# Tuning a nanobody against the RelE toxin

The target is the addiction module toxin RelE from *Oceanicoccus sagamiensis*: MKKFAFVNDAAEREYKGLPVDIQDEFGKDLRRIQYGQNPELVIRHLNSLGAGVVELKINGSPAFRCVYVVKYLDTVVVLHSFTKTTNGVDRQAMKVAEQRLKELKAAL

The starting nanobody, numbered sequentially along its chain: EVQLVESGGGLVQAGGSLRLFCAASGFTVSDNYIAWLRQAPGKRREWVALIKSDGRTSYADSVKDRFTISRDNAKNTVSLQMNSLKPEDTAIYFCARDDETIYDLWGQGTQVTVSS

All structures here are computed, and whether binding rises or falls is a prediction that no measurement has confirmed.

## The CDR3 and CDR2 contacts

What does Y103R do in CDR3, where the binder's Tyr103 rests on target Val20 and hydrogen-bonds to Gln23? Affinity is expected to stay about the same, so the starting design remains the running best. Arginine keeps the bond to Gln23, packs against it and forms a salt bridge with target Asp24. Losing the Val20 contact and sitting near the target's positive Lys16 may cancel those gains.

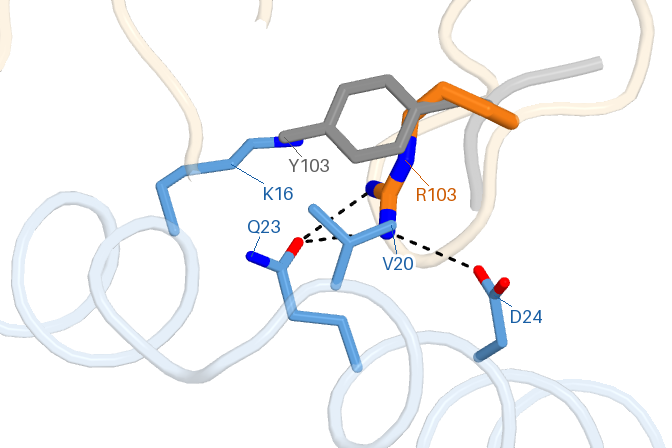
Y103R near Lys16, Val20, Gln23 and Asp24, with the old side chain in gray, the new one in orange and target residues in blue. Here and below, any dashes link polar atoms that lie close in one sampled model; the description keeps to bonds found in a majority of the models.

How does CDR2 respond to K52P/S58T? The binder's Lys52 forms a salt bridge with target Glu12, while Ser58 has no steady contact. The pair is expected to reduce affinity sharply, and no reliable binding pose emerges. Proline removes the charge and constrains the backbone, though its effect cannot be separated from the threonine's.

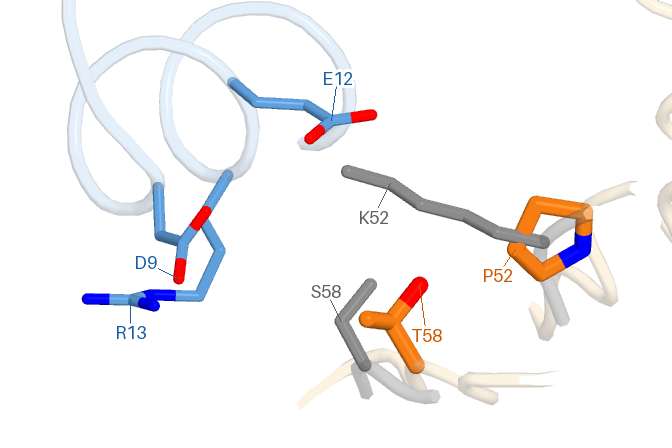
K52P/S58T with target Asp9, Glu12 and Arg13.

What about T101I? In CDR3, Thr101 lies against target Phe4, Gly27 and Leu30, with hydrogen bonds to Arg31 and, through the backbone, to Tyr15. This substitution is expected to enhance affinity and becomes the running best. Isoleucine gives up the Arg31 hydrogen bond but keeps the rest, adding packing against Tyr15 and Arg31. This largely nonpolar patch probably rewards extra hydrocarbon more than a hydroxyl.

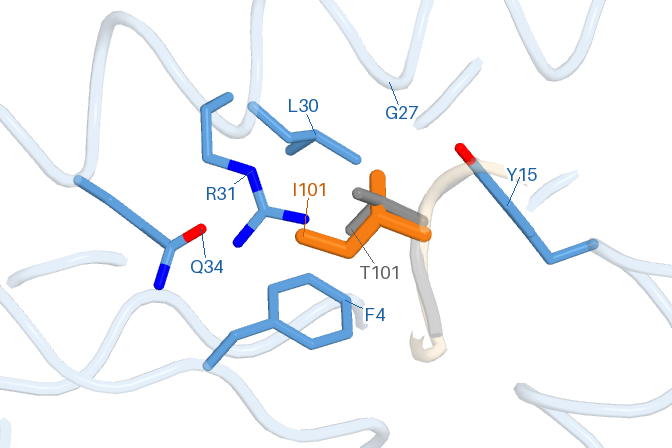
T101I among target Phe4, Tyr15, Gly27, Leu30, Arg31 and Gln34.

What happens with Y103G, which removes the ring lying on target Val20? A large reduction in affinity is expected, and the model cannot place the binder with confidence. Glycine leaves no side chain to meet the target and may also loosen CDR3.

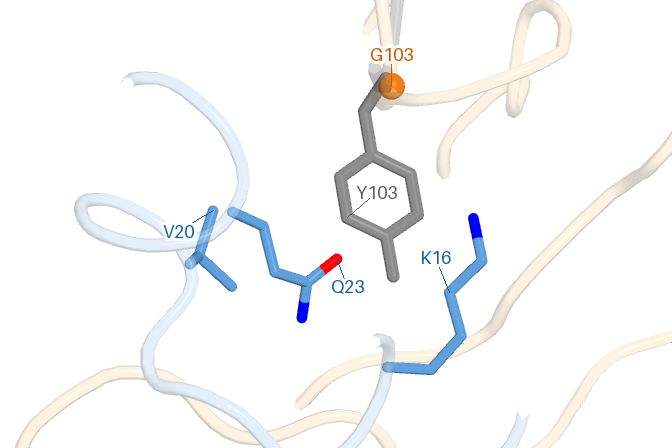
Y103G with target Lys16, Val20 and Gln23.

Can K52R stand in for the lysine that pairs with target Glu12? It is expected to reduce affinity. The salt bridge survives, but the binder's Glu100 loses its packing on target Phe4. Charge alone evidently does not settle this position, and the bulkier arginine may shift the fit.

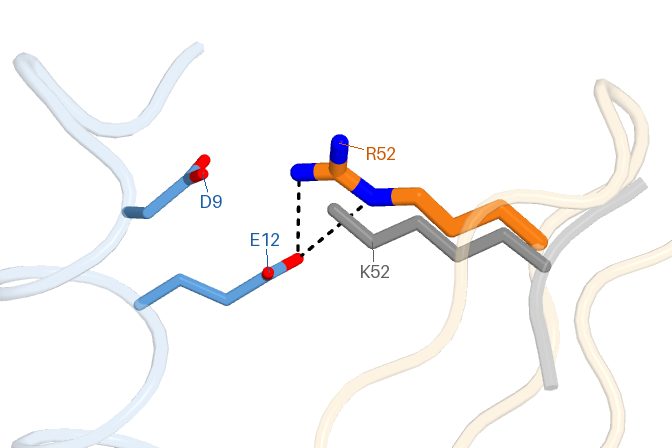
K52R beside target Asp9 and Glu12.

## The charged contacts and their neighbors

What follows from Y33F/D99W? The binder's Tyr33, in CDR1, makes no lasting contact, while Asp99, in CDR3, forms a salt bridge with target Arg31. Together the substitutions are expected to reduce affinity greatly. Phe33 also stays off the target, and Trp99 holds Arg31 only through a backbone hydrogen bond. The lost charge pair is a plausible cause, although Tyr33 could matter for loop shape.

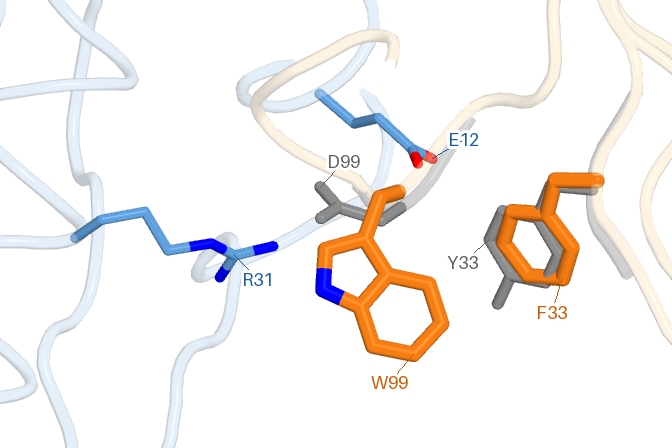
Y33F/D99W with target Glu12 and Arg31.

And D98S/I101Q? The binder's Asp98 pairs with target Lys16, and Ile101 fills the patch around Phe4 and Leu30. Here the expected reduction in affinity is large. Ser98 only grazes Lys16. Gln101 gains a hydrogen bond to target Gln34 but stops packing on Leu30 and Arg31, while the binder's Tyr103 picks up packing on Gln23. The missing salt bridge, the thinner nonpolar contact or both could be responsible.

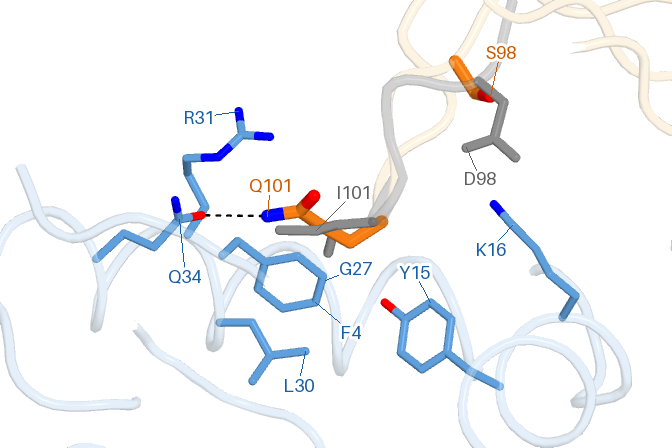
D98S/I101Q with target Phe4, Tyr15, Lys16, Gly27, Leu30, Arg31 and Gln34.

How does CDR3 take D99S/E100K? Its Asp99 pairs with target Arg31, while Glu100 leans on Phe4 and makes a backbone hydrogen bond to Lys16. This variant is expected to reduce affinity. Ser99 hardly reaches Arg31, and Lys100 keeps the backbone bond but leaves Phe4. Trading two acids for a serine and a base probably suits the nearby positive target residues poorly.

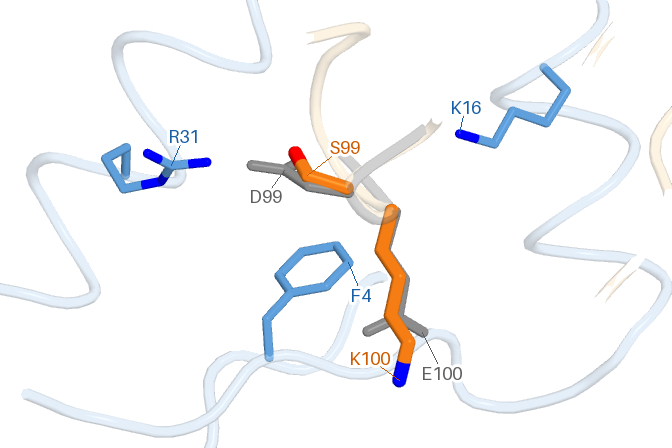
D99S/E100K with target Phe4, Lys16 and Arg31.

What if K52D reverses the binder's charge in the salt bridge with target Glu12? Affinity is expected to fall steeply, and no dependable pose is found. Aspartate would face an acidic stretch of target helix, so repulsion likely replaces attraction.

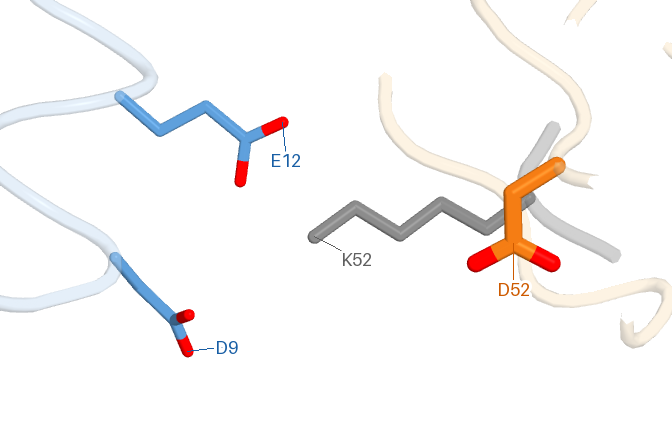
K52D near target Asp9 and Glu12.

Would Y103L serve where the tyrosine packs on target Val20? It is expected to reduce affinity substantially. Leucine scarcely meets Val20, and the binder's framework Arg45 loses its backbone hydrogen bond to that residue, although Ile102 gains contact with target Lys28. Leucine may lack the reach that tyrosine and arginine share.

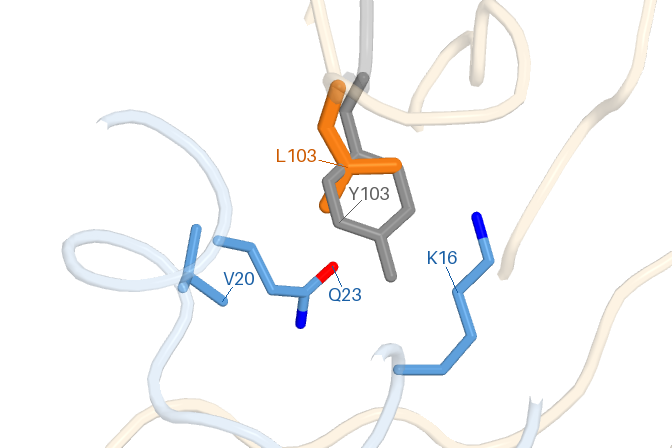
Y103L with target Lys16, Val20 and Gln23.

What does L50K bring to CDR2, where Leu50 only brushes target Glu12? A major reduction in affinity is expected. Lys50 forms a salt bridge with Glu12, while the binder's Glu100 slips off target Phe4. The contacts do not fully explain the size of the loss, but partly burying a second lysine near the binder's Lys52 could be costly.

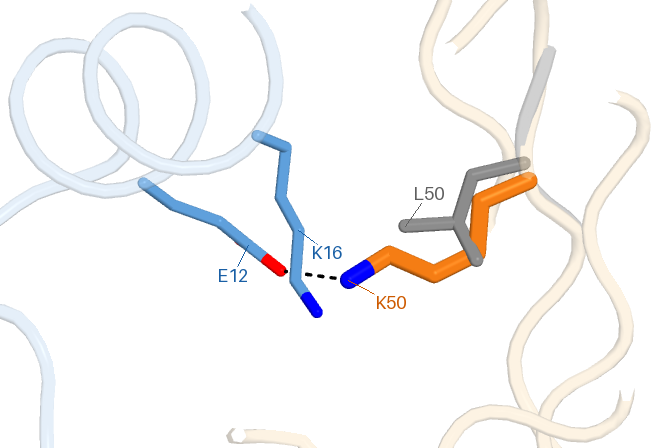
L50K with target Glu12 and Lys16.

## CDR3 along the target's helices

What comes of T57I/E100G? The binder's Thr57, in CDR2, has no regular contact, while Glu100 touches target Phe4 and bonds to Lys16 through its backbone. The pair is expected to enhance affinity and takes over as the running best. Ile57 makes no steady contact either, and Gly100 just skims Phe4, Phe6 and Lys16, so contacts do not account for the gain. Glycine might let the loop settle more comfortably, but neither substitution is tested alone.

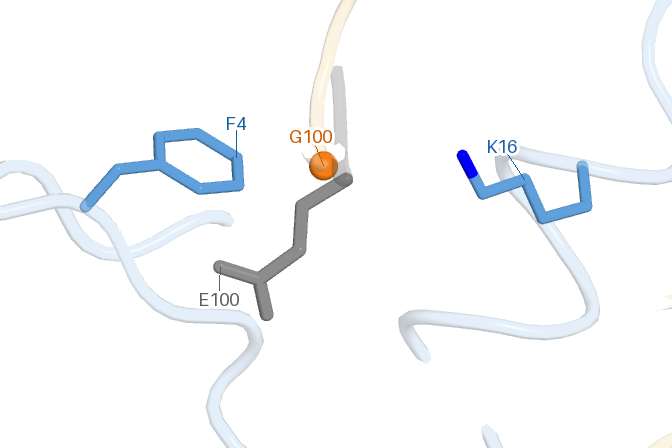
E100G with target Phe4 and Lys16.

How about I101L/Y103F? In the running best, Ile101 packs on target Phe4, Gly27 and Leu30, and Tyr103 contacts Val20 and hydrogen-bonds to Gln23. These conservative substitutions are expected to reduce affinity severely. Leu101 adds packing on Tyr15 and Arg31 but leaves Gly27, while Phe103 keeps Val20 and has no hydroxyl for Gln23. Either the altered branching or the missing hydrogen bond may be to blame.

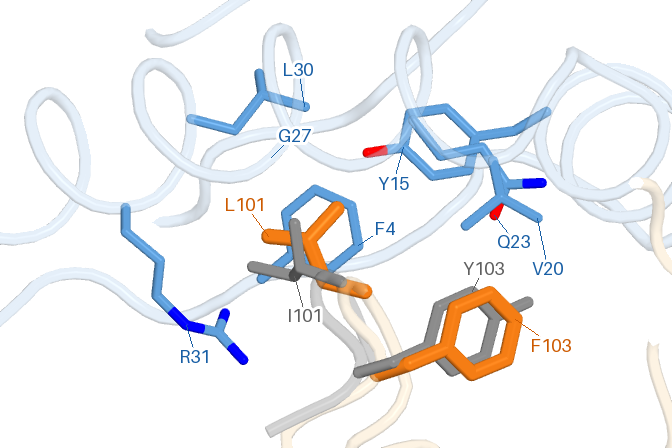
I101L/Y103F with target Phe4, Tyr15, Val20, Gln23, Gly27, Leu30 and Arg31.

What does I101N do in place of the isoleucine against target Phe4, Gly27 and Leu30? The expectation is reduced affinity. Asparagine keeps those contacts and adds hydrogen bonds to target Arg31 and Gln34, while the binder's Gly100 gains a backbone bond to Lys16. As with threonine, polar bonds probably fail to repay the cost of burying a polar group here.

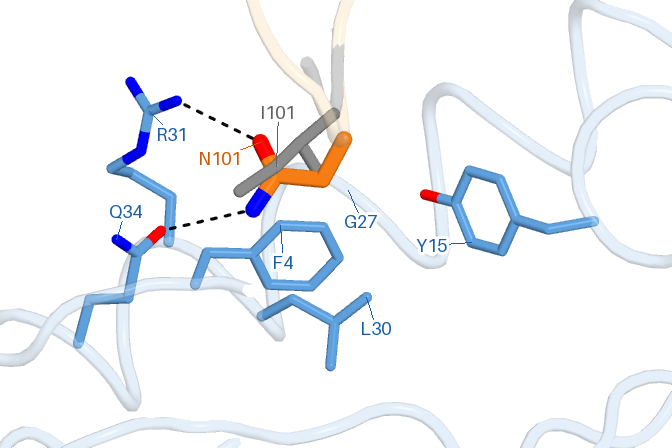
I101N among target Phe4, Tyr15, Gly27, Leu30, Arg31 and Gln34.

Next door, what is the effect of I102L, where the binder's isoleucine sits on target Gly27 and Lys28? It is expected to enhance affinity, making this variant the running best. Leucine packs on Asp24 and Gly27, and the binder's Gly100 gains a backbone hydrogen bond to target Lys16, though framework Leu37 loses touch with Val20. Branching farther from the backbone may help the side chain lie along the target helix.

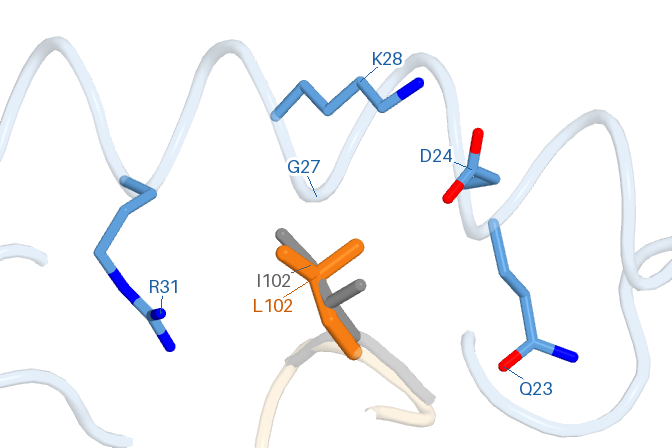
I102L with target Gln23, Asp24, Gly27, Lys28 and Arg31.

How does I101R/Y103Q fare, replacing both the isoleucine in the target's Phe4 patch and the tyrosine on Val20 and Gln23? It is expected to reduce affinity drastically, leaving no trustworthy pose. Arginine would bring positive charge into a nonpolar site near target Arg31, and glutamine lacks tyrosine's broad ring. Both could contribute.

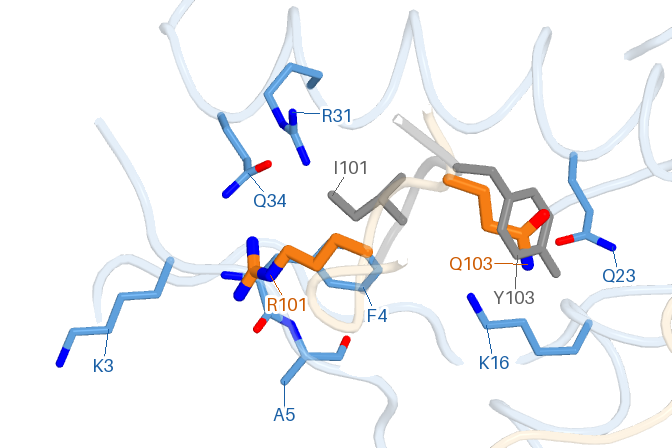
I101R/Y103Q laid onto the earlier design's pose, with target Lys3, Phe4, Ala5, Lys16, Gln23, Arg31 and Gln34.

## What RelE wants from a binder

The best design overall carries T57I/E100G/T101I/I102L. Its interface is modelled with confidence, and it is expected to enhance affinity greatly over the start.

Its sequence is: EVQLVESGGGLVQAGGSLRLFCAASGFTVSDNYIAWLRQAPGKRREWVALIKSDGRISYADSVKDRFTISRDNAKNTVSLQMNSLKPEDTAIYFCARDDGILYDLWGQGTQVTVSS

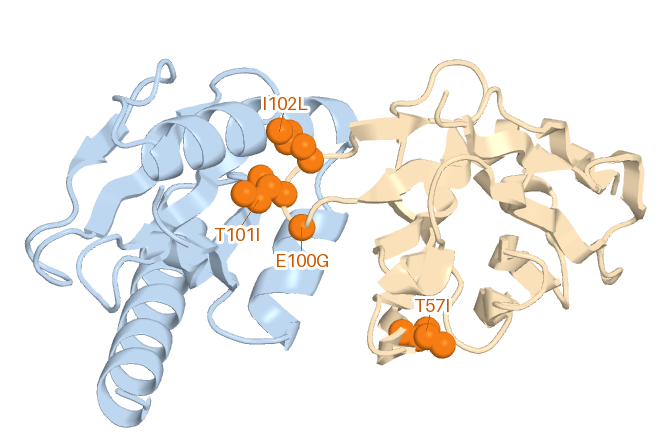
The final complex, with the target in pale blue, the binder in pale orange and side chains that differ from the start as orange spheres.

The predictions favor a CDR3 with closely fitted nonpolar side chains: isoleucine at 101 against target Phe4, Gly27 and Leu30, and leucine at 102 against Asp24 and Gly27. Binder position 103 seems to need a long side chain that can hydrogen-bond to target Gln23, with tyrosine and arginine about equal in the starting design. Gly100 is favored together with Ile57, though their shares are unknown.

Around this core, the predictions favor keeping three salt bridges: binder Lys52 to target Glu12, Asp98 to Lys16, and Asp99 to Arg31. The evidence for the two aspartates comes only from paired substitutions. The framework also contributes through residues that were never varied, with Arg44 on target Pro19 and Asp21, Arg45 and Trp106 on Val20, and Trp47 on Lys16.

The predictions argue against polar side chains at binder position 101, glycine or leucine at 103, replacing Lys52, and adding a lysine at 50. On this surface, an extra hydrogen bond or salt bridge is not enough by itself to raise predicted affinity.